The starting design is a 69-residue minibinder that sits along an exposed strand of prefoldin subunit 6 from Venturiales. All structures and outcomes here are computed by comparing predicted interfaces, not measured.

Target: MSDPQKQLQALSDAYTDLQNDLTTLITKRRTLSSQLTESTSVQTTLSPLPPKNQIYKLVGPVLLKQDKADATMSVDARVKFIEGRISEVETQIADTQAKMEGVRGEIIQLQSRMEQPQGAGKGVKA

Starting binder: PSREERLEARARRRFLRTYREARRVMREKGRDPDSIPDFIIIAPNPAEAWIKAREAIQKLVRKARALPQ

Predicted complex (target, then binder):
């Protein structure tokens, strides 16, 4: 039979680990949101591009001229990719929060059992 | 060579010098020199495109120099 104090410590450690995971995920979401804003800004700039401006792609030391359709497609794909990554992270956040709520409930229930008077057993006979 | 061609060639040469420096700095910091990202450049002509490309690489170099080993 597990020592209740050891079990409580294990649950508390698990909760702390989940808090750290959640913090990491929230930071990742913030970074992805920043990347989305940058990519959306490029997308907006490309849509009303003045006629005399040209689009180039720098790949390593090579400068490649791109037509507007190719550049738009590339940026649209990047936006969709980042949106997908954000959706995945938001699911992970929700999952982590659900696990934390479950662990928190287990901690509360265990603490309640540890605080009951020794006479609480008088009622176990049904 | 036309004036436009001379301006482009000069801008390209300056870019290449900066690009080689960026790769050197990346190696010094223990990073992959081939990890330098692609950039989208909007410019009215090739010479201006090279100038803006150089500016993007200079920004990357400044960030790389600030990194701890």
């Amino acid at each position: 039979m597990s020592d209740p104090q050891k079990q409580l410590q294990a649950l508390s450690d698990a909760y702390t680990d989940l808090q750290n995971d959640l913090t990491t995920l929230i930071t990742k979401r913030r970074t992805l949101s920043s990347q989305l804003t940058e990519s959306t800004s490029v997308q907006t700039t490309l849509s009303p591009l003045p006629p005399k401006n040209q689009i180039y792609k720098l790949v390593g030391p090579v400068l490649l001229k791109q037509d507007k359709a190719d550049a738009t497609m590339s940026v649209d794909a990047r936006v969709k990719f980042i949106e997908g990554r954000i959706s995945e992270v938001e699911t992970q956040i929700a999952d982590t929060q659900a696990k934390m709520e479950g662990v928190r409930g287990e901690i509360i229930q265990l603490q309640s059992r540890m605080e009951q008077p020794q006479g609480a057993g008088k009622g176990v006979k049904a | 060579p036309s004036r436009e061609e001379r301006l482009e060639a000069r801008a390209r040469r300056r870019f290449l010098r900066t690009y080689r420096e960026a790769r050197r700095v990346m190696r010094e910091k223990g990073r992959d020199p081939d990890s330098i990202p692609d950039f989208i450049i909007i410019a009215p002509n090739p010479a201006e495109a090279w100038i803006k490309a150089r500016e993007a690489i200079q920004k990357l170099v400044r960030k790389a120099r600030a990194l701890p080993q």

The binder's Phe39, Ile41 and Ala43 form backbone hydrogen bonds with target Leu58, Tyr56 and Gln54, pairing strand to strand. Binder Ile42 rests against target Thr45, Leu49 and Asn53, while binder Asp38 makes a salt bridge with target Lys57. From the binder's helices, Phe15, Ala53 and Ile57 gather around target Leu58, Tyr19 covers target Gly60 and Pro61, and Ala49 and Trp50 meet target Leu63. This design is the first running best, and edits carry forward only when a variant replaces the running best.

## Variant 1

What do F39L and A43V do in the binder's strand?

The modelled interface is essentially unchanged. Both positions keep their backbone hydrogen bonds, and the leucine still contacts target Leu58. The valine reaches target Tyr56 without net benefit.

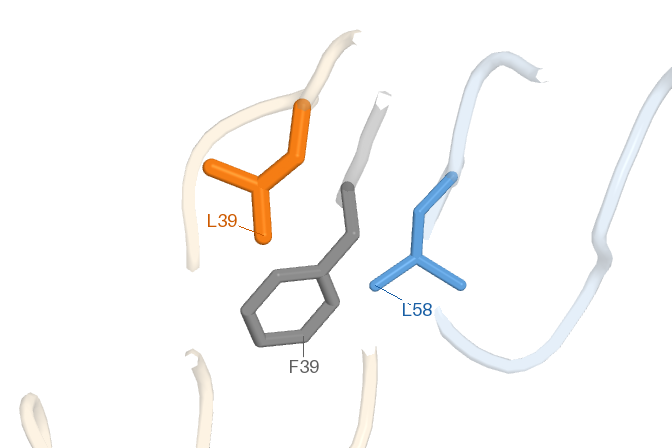
F39L beside target Leu58, with the old side chain gray, the new one orange and the target blue. Throughout, dashed lines are the polar contacts of just the one model drawn; only those that persist from model to model count as bonds in the text.

## Variant 2

How does the design respond to D38N and A53G?

It holds level in silico. The neutral loop asparagine loses the salt bridge to target Lys57, and the helix glycine hardly reaches target Leu58. New packing, including binder Ile41 against that leucine, may compensate.

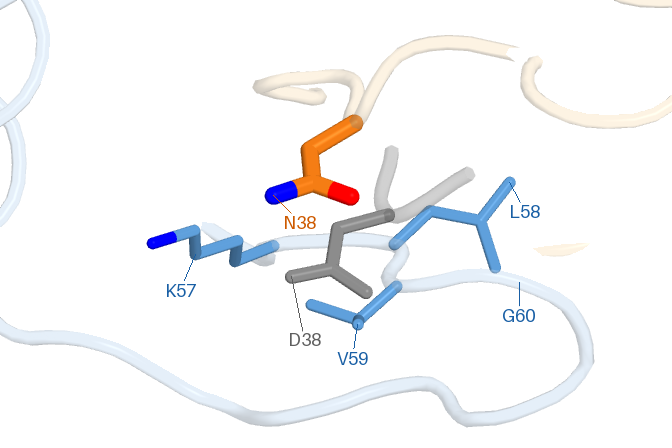
D38N near target Lys57 and Val59.

## Variant 3

What follows from P37F, I42N and P46F?

The variant underperforms in silico, with no reliable placement on the target. A polar asparagine may poorly replace the strand isoleucine against target Thr45 and Leu49, though losing the rigid prolines could also matter.

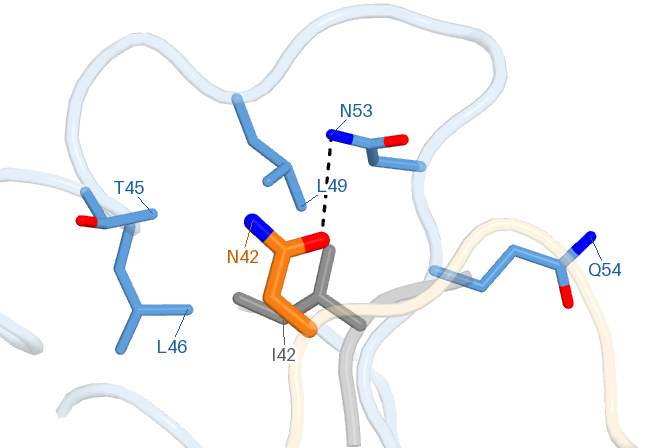
I42N with target Thr45, Leu49 and Asn53.

## Variant 4

How do F39H and P44E compare with the running best?

The modelled interface improves, making this the running best. Binder His39 preserves the backbone bond and packing with target Leu58. In the binder's loop, Glu44 forms a salt bridge to target Lys52, which proline only grazed, and binder Lys59 now pairs with target Glu38. Charge pairing plausibly helps, but neither edit is tested alone.

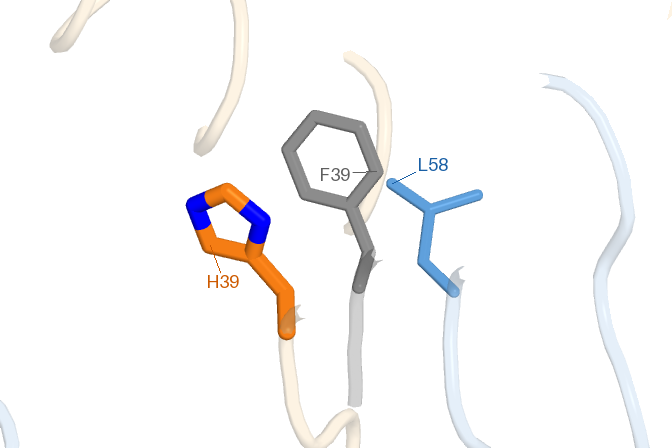
F39H beside target Leu58.

## Variant 5

What happens with E44Y, P46V and A53M?

The modelled interface deteriorates. The tyrosine trades the salt bridge with target Lys52 for packing against target Thr45 and Leu49. Binder Val46 and Met53 find no lasting partner, and target Leu58 loses packing from binder positions 39 and 53.

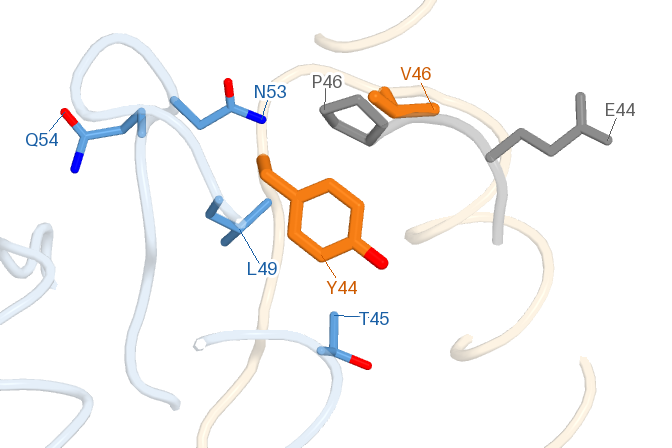
E44Y and P46V near target Thr45 and Leu49, with the old binder overlaid on the new pose.

## Variant 6

Where do H39F and A53R leave the design?

It underperforms in silico. Binder Arg53 still contacts target Leu58, but Phe39 of the binder loses its backbone bond there. Phenylalanine made that bond in the starting design, so the bulky arginine may be disturbing the pairing.

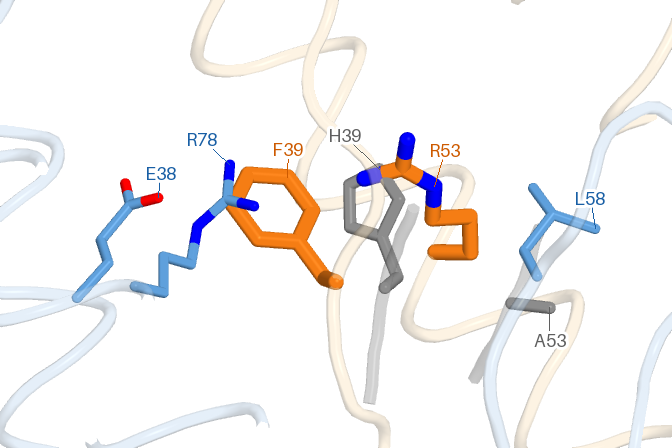
H39F and A53R with target Glu38, Leu58 and Arg78.

## Variant 7

What is the effect of F15L, I40A and I41R?

The modelled interface deteriorates sharply, leaving no dependable pose. Alanine removes most of the strand side chain that lay against target Val42, Lys57 and Val75, arginine brings charge beside it, and leucine shrinks the cover over target Leu58 and Pro61. Lost hydrophobic packing is a likely cause.

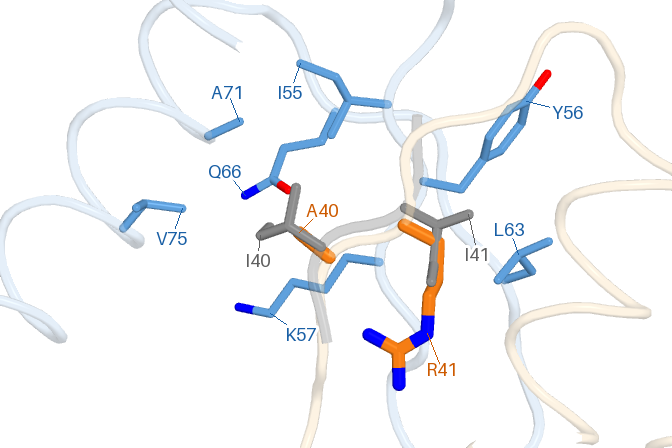
I40A and I41R among target Tyr56, Lys57 and Val75.

## Variant 8

How do D38P, E44P and W50Y fare?

Together they underperform in silico. The loop prolines give up packing and salt bridges with target Lys57 and Lys52, while binder Tyr50 maintains contact with target Leu63. The loops therefore seem the likelier cause.

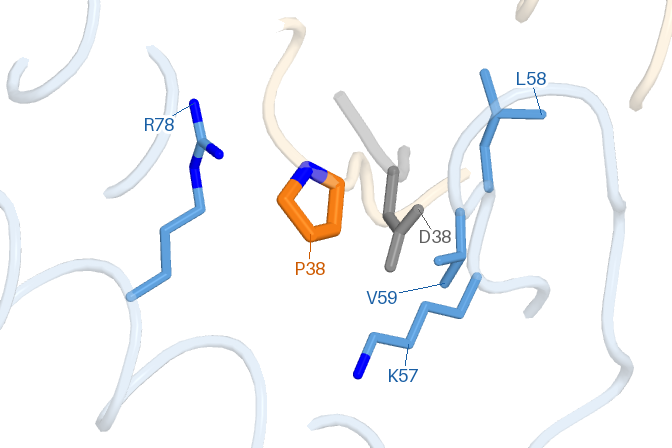
D38P near target Lys57, Val59 and Arg78.

## Variant 9

What comes of F15H and I57M in the helices?

The variant roughly ties in silico. The histidine stays against target Leu58 and hydrogen-bonds to the backbone of target Gly60. That may offset the methionine's faint contact with target Leu58 and binder Lys59's lost salt bridge.

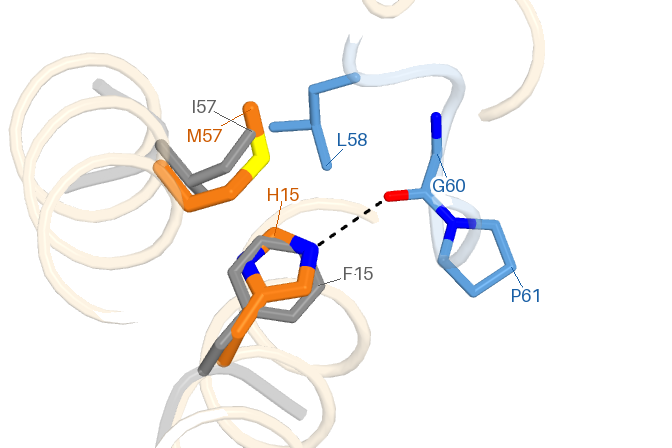
F15H and I57M around target Leu58, Gly60 and Pro61.

## Variant 10

What do E44D and P46M change?

The modelled interface deteriorates. The aspartate hydrogen-bonds to target Asn53 instead of pairing with target Lys52, suggesting that reach matters as well as charge. Binder Met46 adds contacts with target Tyr56 and Leu63, yet the combination falls short.

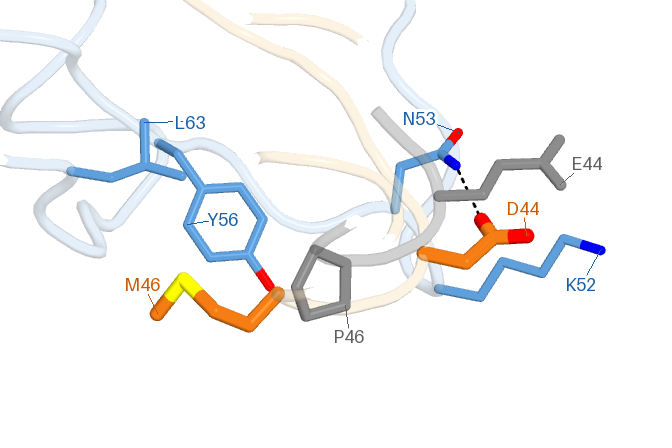
E44D and P46M with target Lys52, Asn53, Tyr56 and Leu63.

## Variant 11

How does the second helix take A53L and K63R?

The modelled interface stays about level. The arginine keeps lysine's links to target Ser34 and Glu38 and adds packing with target Thr31. Binder Leu53 contacts target Leu58, but binder His39 and Ile57 stop packing there, so gains and losses may cancel.

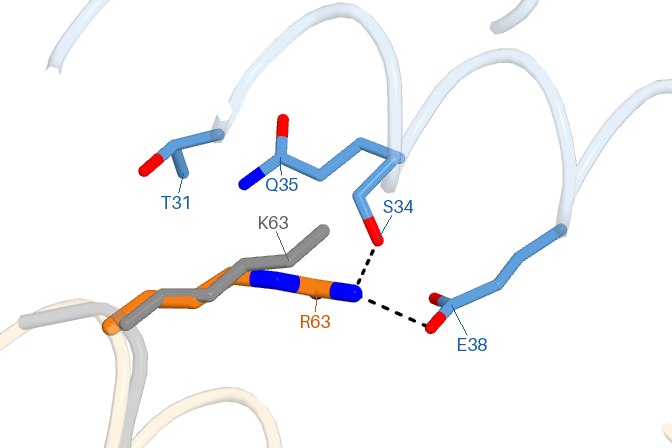
K63R near target Thr31, Ser34 and Glu38, with the old binder overlaid on the new pose.

## Variant 12

What results from I42L, E44R and N45L?

The variant underperforms badly in silico and cannot be placed reliably. The arginine may repel target Lys52, and leucine may fit less well than isoleucine against target Thr45, Leu46 and Leu49. No contacts are available to confirm either idea.

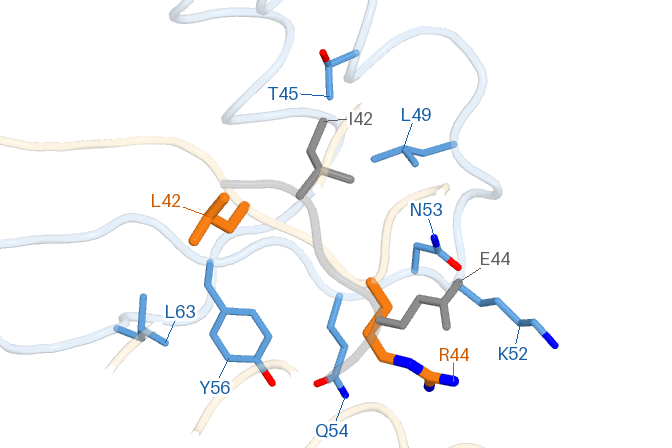
I42L and E44R near target Thr45, Leu49 and Lys52.

## Variant 13

How do A49G, A53S and K63R work together?

The modelled interface deteriorates greatly, and the pose becomes uncertain. K63R was tolerated in variant 11, so suspicion falls on replacing the alanines facing target Tyr56 and Leu58. Glycine and serine are less hydrophobic and support helices less well.

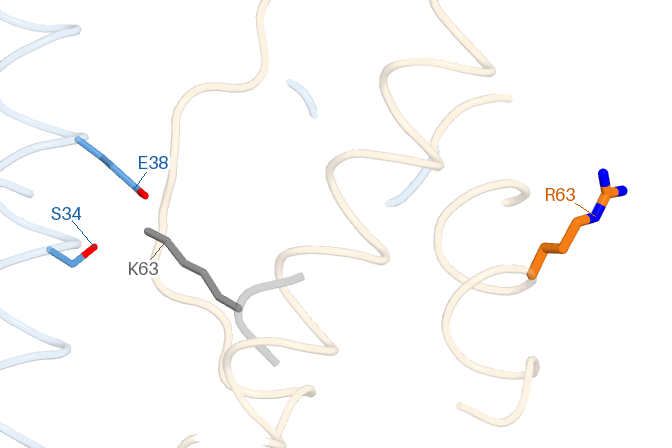
K63R with target Ser34 and Glu38, the variant overlaid on the earlier design's pose.

## Variant 14

What happens with D38S, A56V and K63E?

This variant outperforms by a wide margin in silico and becomes the running best. The loop serine stays against target Lys57 and Val59 without a salt bridge, and the valine only brushes target Glu38. Binder position 63 leaves target Ser34 and Glu38 to pack against target Thr31 and hydrogen-bond to target Gln35.

Binder Lys59 gains a hydrogen bond to target Ser34, and binder Ile40 and Ile41 add packing, although binder Glu44 loses its salt bridge. A better overall fit may outweigh the lost charge pairs, but no single edit can be credited.

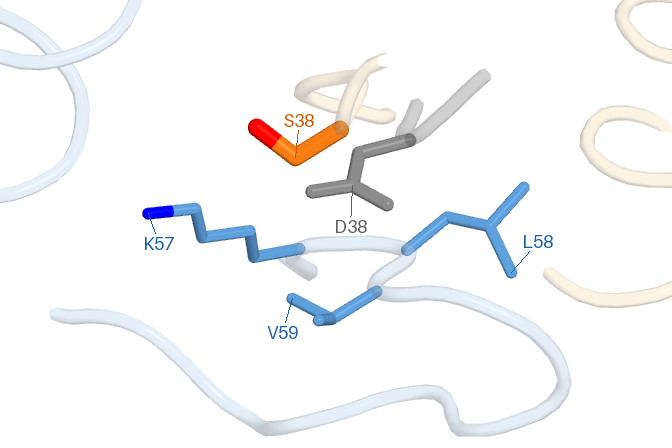
D38S beside target Lys57, Leu58 and Val59.

## Variant 15

Where do I40L, K59Y and L67Q lead?

The modelled interface deteriorates steeply. The strand leucine misses target Val42 and Ser74, the tyrosine drops lysine's polar links to target Ser34 and Glu38, and the glutamine abandons target Thr27 and Lys28. Any of these losses could contribute.

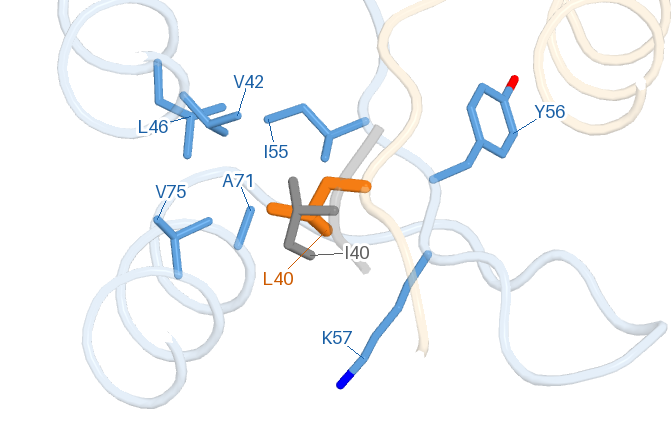
I40L among target Val42, Lys57, Ala71 and Val75.

## Variant 16

How do A49I and E63R compare with the running best?

They underperform heavily in silico. The isoleucine adds contact with target Leu63, and the arginine bonds to target Ser34 and Glu38. However, binder Lys59 loses its hydrogen bond to that serine, and binder Ile41 and Ala43 lose packing, so the larger side chains may displace useful contacts.

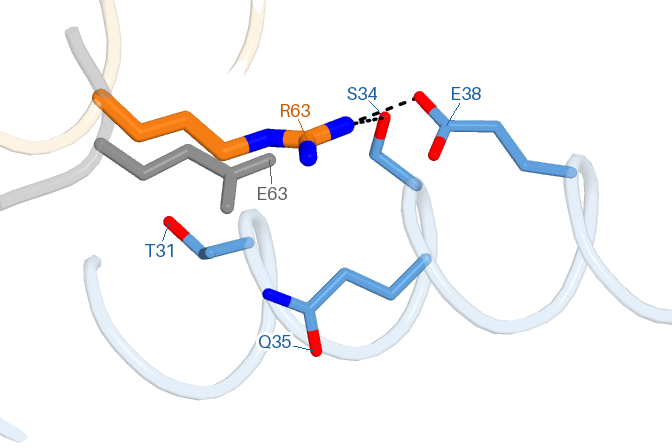
E63R with target Thr31, Ser34, Gln35 and Glu38.

## Variant 17

What do R31I, S38D and E63K bring?

The modelled interface deteriorates markedly, even though salt bridges to target Lys57 and Lys52 return. Binder Lys63 lacks the glutamate's contacts with target Thr31 and Gln35, and binder Lys59 and Leu67 lose contacts along the same target helix, which may matter more. Binder position 31 has no stable target contact before or after.

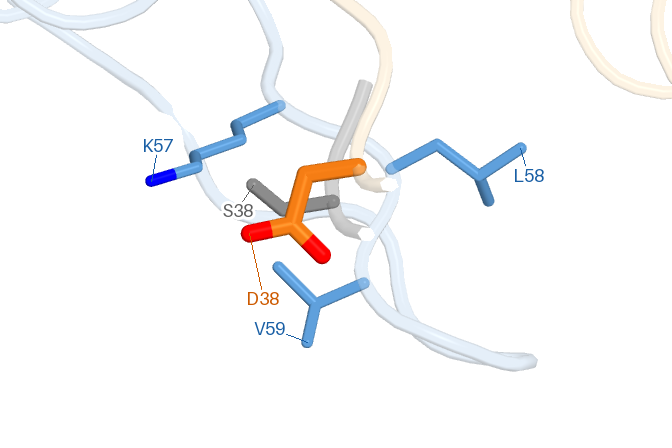
S38D beside target Lys57, Leu58 and Val59.

## Variant 18

What is the outcome of N45T, A53V and E63P?

In silico, the variant underperforms severely. Contacts at binder positions 45 and 53 change little, but the proline lets go of target Thr31 and Gln35. Lacking a backbone amide hydrogen, it may distort the binder's helix, consistent with contacts lost by binder Lys59 and Leu67.

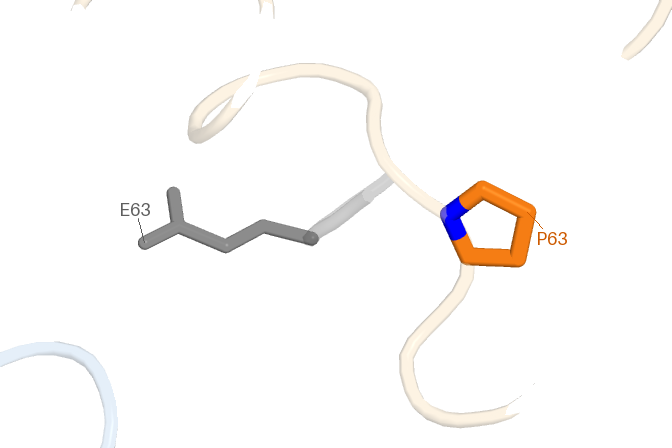
E63P, with the old binder overlaid on the new pose.

## What the target wants

The overall best is variant 14, which carries D38S, F39H, P44E, A56V and K63E and far outperforms the start in silico.

Final binder: PSREERLEARARRRFLRTYREARRVMREKGRDPDSIPSHIIIAENPAEAWIKAREVIQKLVREARALPQ

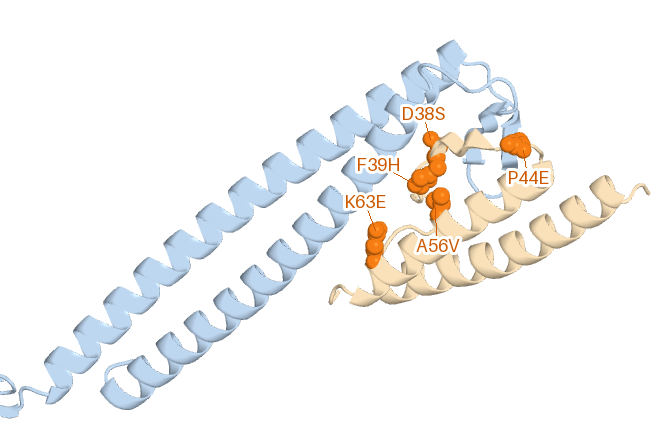
The final complex, with the target pale blue, the binder pale orange and side chains that differ from the start as orange spheres.

The predictions favor a binder strand paired with target Gln54, Tyr56 and Leu58, with branched hydrophobic side chains at binder positions 40 to 42, here all isoleucine. Binder Phe15, Tyr19, Trp50 and Ile57 supply nonpolar cover from target Leu58 to Leu63. Alanine suffices at binder positions 49 and 53, and no variant replacing either improves the modelled interface.

Around this core, they favor the binder's small polar Ser38, His39, and a glutamate at 44 that reaches target Lys52. Along the target's helix, they favor binder Lys59 at target Ser34 and Glu38, binder Glu63 at target Thr31 and Gln35, and hydrophobic binder Leu67 at target Thr27 and Lys28.

Because the edits come in groups, these preferences remain inferences. The predictions argue against polar or charged residues in the binder's isoleucine stretch, proline at its position 63, and salt bridges gained at the expense of the surrounding fit.